# A minibinder against the exposed strand of an RNA pseudouridylate synthase

An exposed β-strand poses a double chemical problem. Its backbone offers hydrogen bonds only to a partner lying in register, while the side chains around it, here a mixture of greasy and charged groups, have to be accommodated at the same time. The strand in question belonged to an RNA pseudouridylate synthase from Eubacteriales, and the binder was a 66-residue miniprotein.

Target sequence: MNDISKLILFEDNHLIVALKPPRMLTQGDATGDADLLSLLKAYVKEKYNKPGDAYLGLVHRMDRPVGGLLVFARTSKAAARLSEQIRDNTLAREYVLVCEGKTPARFTLKDYLVKDRESNTVRVLPQYLKLQGKEAVLFGHTVSFTEEKSLVTVRLQTGRAHQIRAQMAHFGHPLLGDARYNKDAKGGLIALWGMRLAFNHPITKKAMVFVCAPGRMPGGYPHSTHFDAYQRDLDGLERIWPDIAP

Starting binder: MSSDSYYYLYPPLQQALSSLDPDEDFDAIIVMIDDDGDHRDIDIYLRVERDGRRRDRRYHYTLPIR

Computed backbone of the complex, before any changes:
């Protein structure tokens, strides 16, 4: 039913920027469930009448329940250059989330993470065990709050599996709808969304900025209703994004 | 060092958003910036859905750097 081309925001010879729906895999796994990478490869193959498998390079990914903006490379050259921008933090990955409790106006989380593959759960290590994990850094800015919950924007410096979810839970502010990291999860889709993506085009070098708020998913695709109470704040974020880099 | 702060986009973006009819809404914002050292050429695309079809409304701005 759903036309994959509705998820595509930008496409040229070098890259595709697309929305990943919540609950869709970025890349295939042992479940065999649909994944965005394979769907986009099929789209490229059909559109451009490619005789073999279409190349599409995966340079960053999101957790399955999380939706938002991703960029894919249509050539190995574009993939290398976008990956370089991820490594040097030129590529900005910025999220909006709703978490439990009142968060500080601005904060930086620097932790060391390890993934337990048996439970598929990421843990934040105590400082004395930091060499057993991978460094994870994010910057947060609280947009609005009550004593019970906060709307927060996050800029990633690193992109570890479950990073925002694990770090925010360890910080004492687990995300609404996060069944894995929030003991009090009340159902629904996780309130975490990749709202803004910025990078330099790998070939033309033009700066590119993409913004798509969580409520703007095309029809037939899910979105988290935990954001519904924040429509006015989200409208504001579409117009002016806070500077949360250090 | 060039910052990834895009504060200079917000007046052009506000102008572009203000141009939509009251009954129009957008799905996404796409911005392309060509910076030649003296000027920024800014293209803003507001992706609008109407009657089940998507189209982009394009706005172009040239801003001096400084």

In the starting model, Ile29, Val31 and Ile33 on the binder's first strand paired with the backbone of target Val211, Val209 and Ala207. The binder's helix lay against target Arg239 to Trp241, and its second and third strands reached target Lys6 to Leu9. All structures and binding effects here came from computation, not measurement. Each candidate carried several swaps in the binder and was compared with the running best, initially the starting design.

## The first strand and its neighbours

The first candidate was Ala28→Val + Met32→Gln + Arg47→Leu. Ala28 had rested on target Leu9, Met32 on target Phe10 and Met208, and Arg47 had hydrogen-bonded to the backbone of target Ile8 and Leu9. When introduced into this binder, the swaps were predicted to impair binding severely. No reliable pose emerged. Putting an amide on a greasy patch and removing a hydrogen-bond donor were both plausible costs.

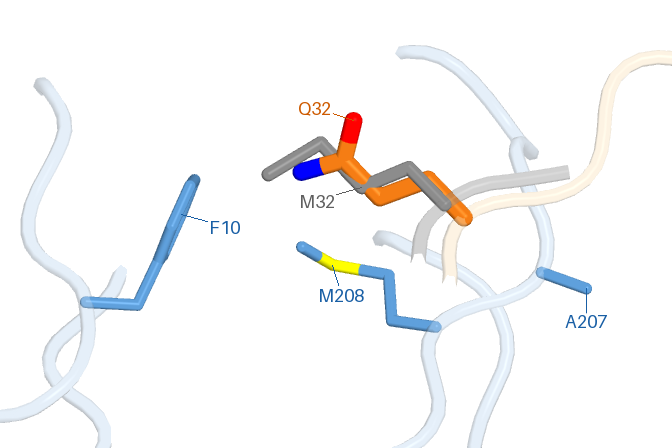
Met32→Gln laid onto the earlier pose near target Phe10, Ala207 and Met208, with the old side chain gray, the new one orange and target residues blue. In every panel, a dashed line is a polar contact in that particular model; the description keeps to bonds found in a majority of the models.

Next came Tyr10→Asp + Asp25→Ala + Ala28→Asp. Tyr10 had touched target Ile240 and hydrogen-bonded to the backbone of target Trp241, Asp25 had formed a salt bridge with target Arg216, and Ala28 had met target Leu9. The thing to know about this set was that it greatly weakened the modelled interaction. The binder could not be placed with confidence, perhaps because carboxylates are costly to bury against leucine and isoleucine.

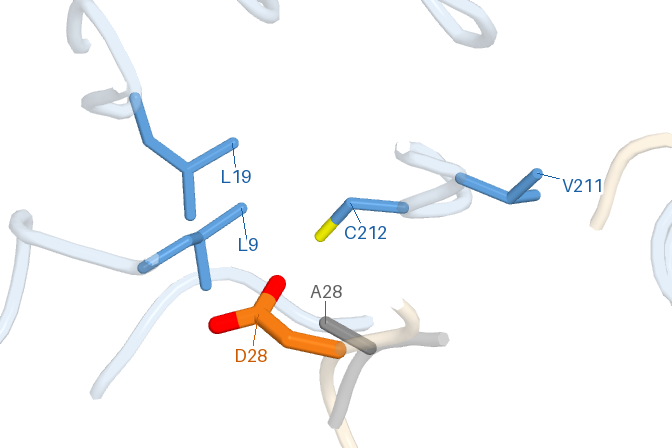
Ala28→Asp laid onto the earlier pose near target Leu9, Leu19, Val211 and Cys212.

Ile29→Val + Ile30→His + Arg47→Asn changed the middle of the pairing strand and its neighbour. Ile29 had leaned on target Glu238, Ile30 on target Leu9 and Phe210, and Arg47 had bonded to target backbone. Adding these swaps was expected to make binding far weaker. Again the pose was uncertain. A polar imidazole may have suited the hydrophobic patch poorly, and asparagine lacks arginine's reach.

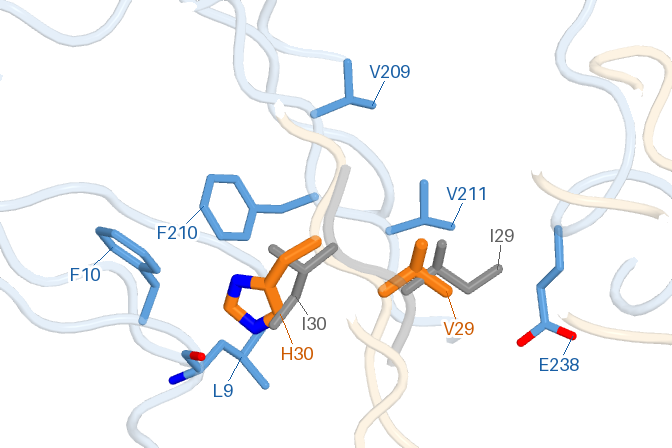
Ile29→Val + Ile30→His laid onto the earlier pose near target Leu9, Phe210, Val211 and Glu238.

In Met1→Val + Asp27→Leu + Met32→Ile, Met1 had made no steady contact, Asp27 had grazed target Cys212 and Arg216, and Met32 had covered target Phe10 and Met208. Predicted binding after these swaps was better than that of the running best, and the candidate took its place. Val1 met target Ile244, Leu27 remained peripheral, and Ile32 added target Lys206 to its contacts. Binder Gln14 engaged target Arg239, and binder Asp34 gained a salt bridge to target Lys206 as Asp25 lost its own. Isoleucine's branched side chain may have steadied the strand, though no swap could be credited alone.

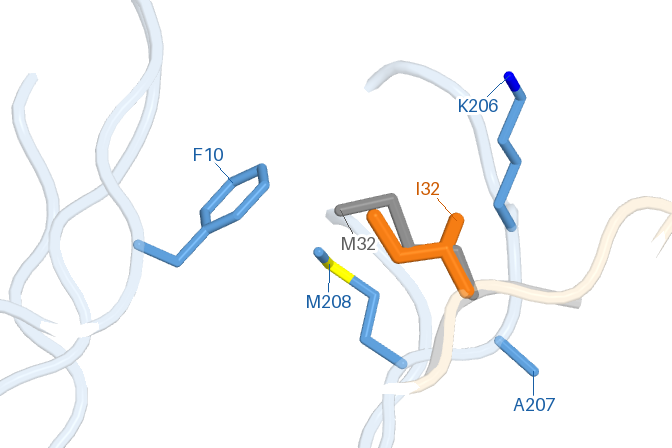
Met32→Ile beside target Phe10, Lys206, Ala207 and Met208.

## The helix and the strand beside it

Leu13→Phe + Leu17→Val + Leu27→Ile followed. Binder Leu13 and Leu17 had both lain against target Arg239, Leu13 also reaching target Pro242, while Leu27 sat at the margin. Introduced together, the swaps sharply impaired predicted binding. The pose shifted and Phe13 found no steady partner. Val17 kept target Arg239 and binder Tyr8 gained it, but Gln14 lost it, and Tyr10 left target Ile240. The bulkier ring may have unseated the helix.

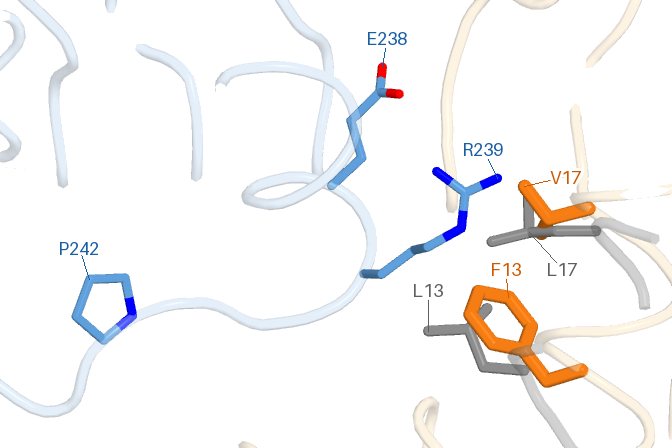
Leu13→Phe + Leu17→Val near target Glu238, Arg239 and Pro242.

Before Tyr6→Ile + Leu27→Val + Ile29→Glu, Tyr6 had touched target Asp243, Leu27 had brushed target Cys212 and Arg216, and Ile29 had contacted target Glu238 and Pro242. This combination greatly weakened the computed interaction and left no trustworthy pose. Repulsion between the new glutamate and target Glu238 was one likely contributor.

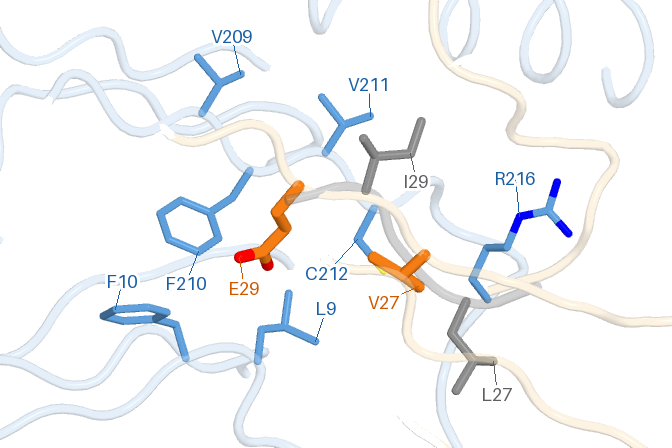
Ile29→Glu + Leu27→Val laid onto the earlier pose near target Val209, Val211, Cys212 and Arg216.

The next candidate carried Leu9→Phe + Ile30→Trp + Ile32→Leu. Binder Leu9 had met target Asp243, while Ile30 and Ile32 had covered the patch formed by target Leu9, Phe10, Met208 and Phe210. Adding these swaps was expected to make binding much weaker. No dependable complex was found. Tryptophan, like histidine earlier, may have been the wrong shape for position 30, suggesting that hydrophobicity alone was not enough.

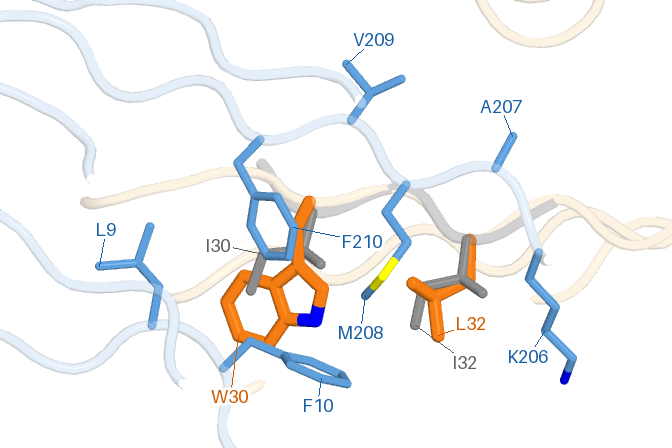
Ile30→Trp + Ile32→Leu near target Leu9, Phe10, Met208 and Phe210.

With Tyr8→Phe + Leu9→Gln + Ala28→Thr, the old binder Tyr8 and Leu9 had hydrogen-bonded through their backbones to target Asp243, and Ala28 had nestled against target Leu9 and Cys212. Modelled binding was far worse than that of the running best. Without a credible pose the cause stayed open, although a larger residue at position 28 could have crowded the strand.

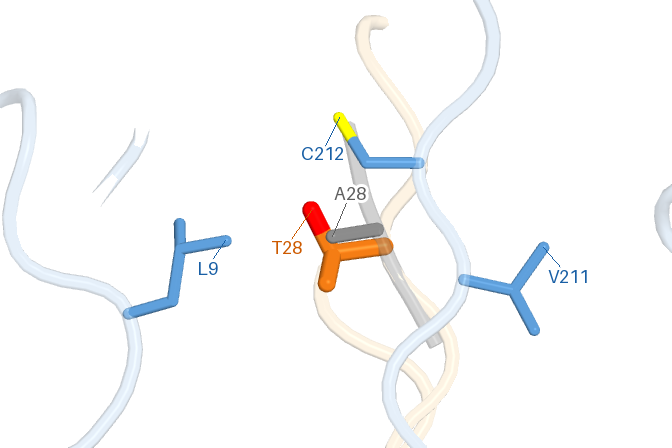
Ala28→Thr near target Leu9, Val211 and Cys212.

Tyr7→Leu + Ala28→Thr + Arg47→Gln repeated the threonine in different company. Tyr7 had bonded to target Asp243 and lain along target Ile244 to Pro246, Ala28 had touched target Leu9 and Cys212, and Arg47 had bonded to target Ile8 and Leu9. In this binder, the swaps were predicted to impair binding. Leu7 made no steady contact, Thr28 lost target Cys212, and Gln47 bonded only to target Leu9. Binder Ile30 and Ile32 also slipped off target Leu9 and Phe10, respectively, hinting that this whole side had loosened.

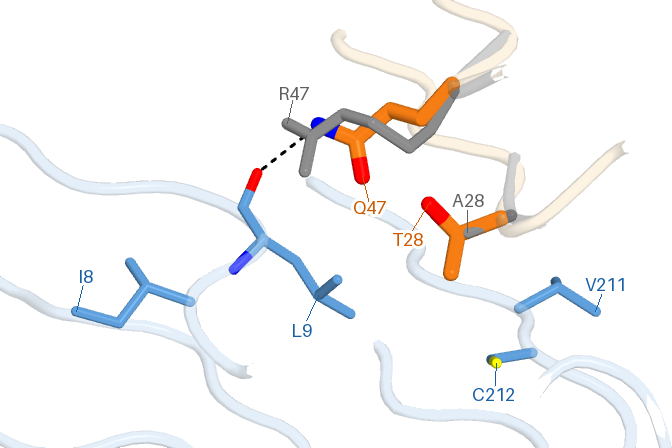
Ala28→Thr + Arg47→Gln near target Ile8, Leu9, Val211 and Cys212.

## The ends of the pairing strand

In Tyr8→Phe + Leu9→Met + Phe26→Leu, the two helix residues had contacted target Asp243, and Phe26 had lain on target Arg216 and Glu238. The set left the predicted interaction essentially alone and was not kept. In a shifted pose, Phe8 bonded to the backbone of target Trp241, Met9 had no steady partner, and Leu26 retained the backbone hydrogen bond to target Arg216. Binder Tyr10 and Gln14 lost contacts while Val31 gained target Trp241, so the changes may have offset one another.

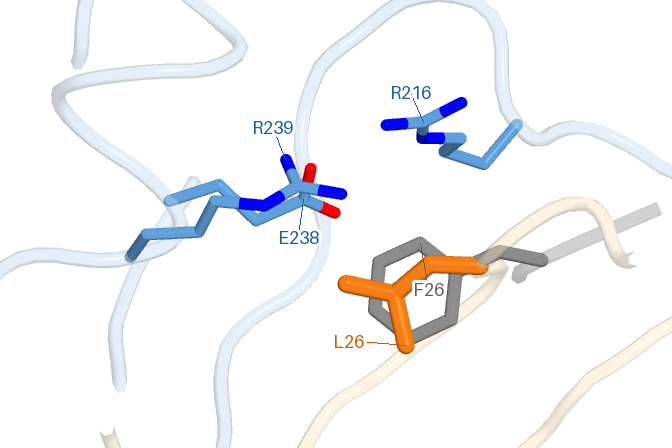
Phe26→Leu near target Arg216, Glu238 and Arg239.

Leu9→Lys + Asp34→Trp + Gly52→Trp replaced binder Leu9's contact with target Asp243, Asp34's salt bridge to target Lys206, and a glycine that skimmed target Lys6. Adding them was expected to make binding weaker. The pose moved, and Lys9 and Trp52 hardly reached the target. Trp34 lay against target Lys206 but could not pair with its charge. Binder Asp25 regained its bridge to target Arg216, apparently without making up for that or for Gln14's lost hydrogen bond.

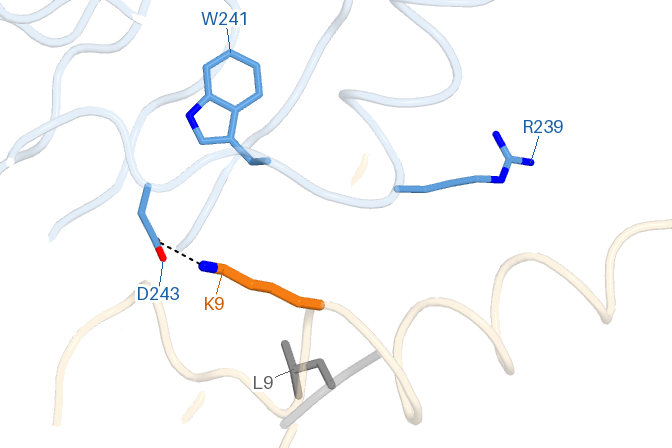
Leu9→Lys near target Arg239, Trp241 and Asp243, with the old binder laid onto the new pose.

Then came Leu13→Ile + Phe26→Leu + Asp34→Glu. Leu13 had touched target Arg239 and Pro242, Phe26 target Arg216 and Glu238, and Asp34 target Lys206. Computed binding was better than that of the running best, so all three were carried forward. Glu34 kept the salt bridge, Leu26 stayed on target Arg216, and Ile13 only grazed the target. Binder Ala28 lost target Cys212, and Ile32 lost target Phe10. The contacts did not explain the gain, though the longer glutamate might have reached the lysine more comfortably.

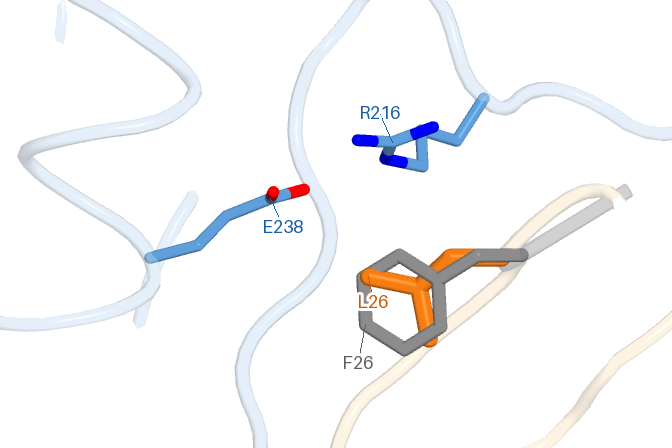
Phe26→Leu beside target Arg216 and Glu238.

Ile29→Thr + Glu34→Ile + Arg54→Glu altered residues that had met target Glu238, Lys206 and Lys6, respectively. Once introduced, the swaps impaired modelled binding. Thr29 kept its backbone pairing but lost target Glu238, Ile34 touched the lysine without a salt bridge, and Glu54 lost arginine's hydrogen bond to the backbone of target Lys6. As with tryptophan, an uncharged position 34 was a plausible cost.

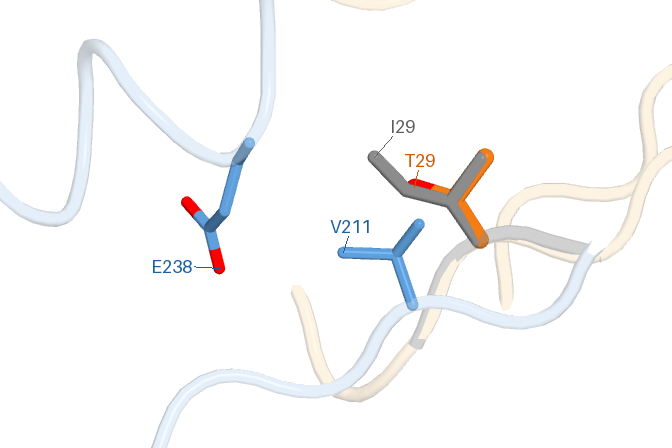
Ile29→Thr near target Val211 and Glu238.

## The loops and the flanks of the site

Ser3→Ile + Tyr6→Leu + Asp21→Gly lay entirely in binder loops. Ser3 and Asp21 had no steady partners, while Tyr6 had rested on target Ala198 and Val209. These swaps left the computed interaction about where it was and were set aside. Ile3 and Gly21 stayed unengaged, and Leu6 merely brushed target Arg196 and Val209, suggesting that the tyrosine's packing contributed little.

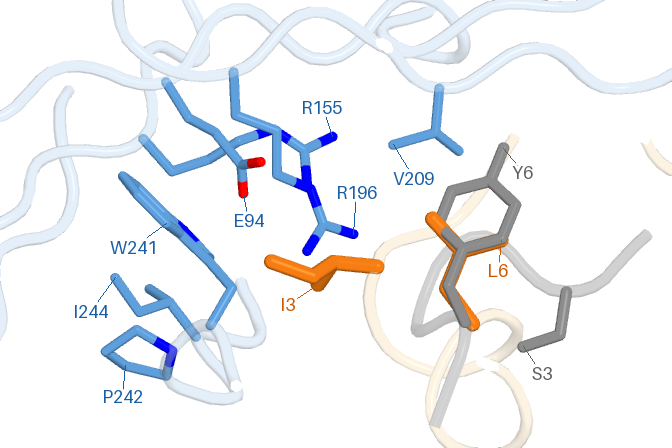
Ser3→Ile + Tyr6→Leu with target Arg196, Val209 and Trp241 among the residues drawn, and the old binder laid onto the new pose.

In Ser3→Ile + Tyr10→Phe + Arg54→Ile, the serine had been free, Tyr10 had hydrogen-bonded to the backbone of target Trp241, and Arg54 to that of target Lys6. Adding them was expected to make binding no different, and the running best stood. Both hydrogen bonds vanished, but Phe10 lay on target Arg239 and Ile240, Ile54 on target Lys6, and Ile3 now on target Ala198, Phe199 and Val209. The new packing may have balanced the lost bonds and the contacts shed by binder Tyr6, Gln14 and Ile33.

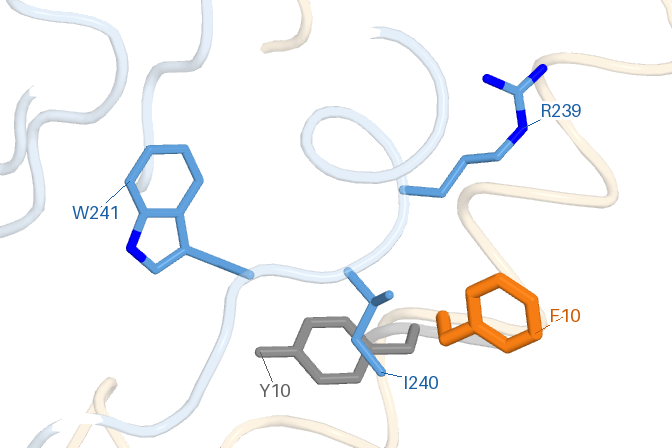
Tyr10→Phe near target Arg239, Ile240 and Trp241.

Tyr10→Phe + Leu26→His + Ile29→Leu changed residues that had contacted target Ile240 and Trp241, Arg216, and Glu238, respectively. Predicted binding was worse than that of the running best. His26 gained hydrogen bonds to target Arg216 and Glu238, Phe10 again lost the bond to target Trp241, and Leu29 traded target Glu238 for Val211. Since Phe10 had been tolerated before, suspicion fell on the other swaps: the histidine's bonds may not have repaid the water they displaced, or leucine may have fitted less well than isoleucine.

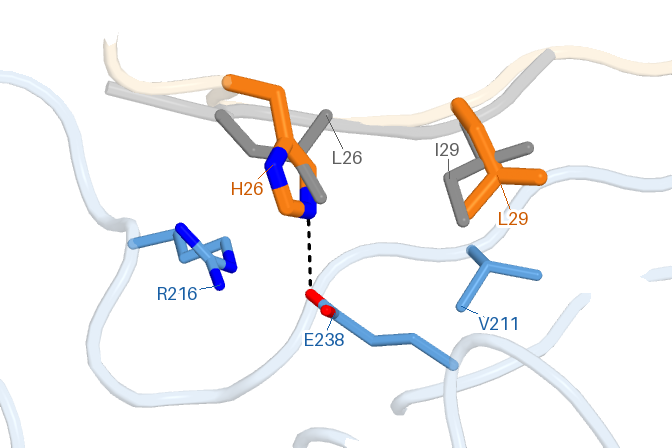
Ile29→Leu + Leu26→His near target Val211, Arg216 and Glu238.

## The final complex

The best design overall carried Met1→Val + Leu13→Ile + Phe26→Leu + Asp27→Leu + Met32→Ile + Asp34→Glu. It had a confidently modelled interface and was predicted to bind better than the start.

Final binder: VSSDSYYYLYPPIQQALSSLDPDEDLLAIIVIIEDDGDHRDIDIYLRVERDGRRRDRRYHYTLPIR

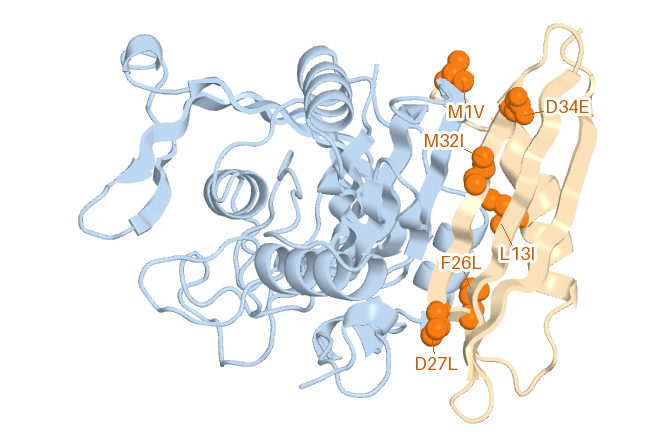
The whole final complex, with the target pale blue, the binder pale orange and side chains that differ from the start as orange spheres.

Because swaps came in groups, preferences at single positions remained inferences. The predictions favored a strand paired through binder positions 29, 31 and 33 with target Val211, Val209 and Ala207. They favored isoleucine at binder positions 29, 30 and 32, the last two covering target Leu9, Phe210 and Met208, along with a small alanine at 28. They also favored an acid at 34 facing target Lys206, and Arg47 reaching the backbone of target Ile8 and Leu9.

On the flanks, the models accepted leucine or phenylalanine at binder position 26 against target Arg216, and either tyrosine or phenylalanine at 10 against target Ile240, with binder Gln14 and Leu17 lying on target Arg239. The changes to avoid, by these predictions, were anything larger at 28, rings at 13 or 30, polar or charged groups at 29, 30 or 32, a shorter residue at 47, and loss of the negative charge at 34.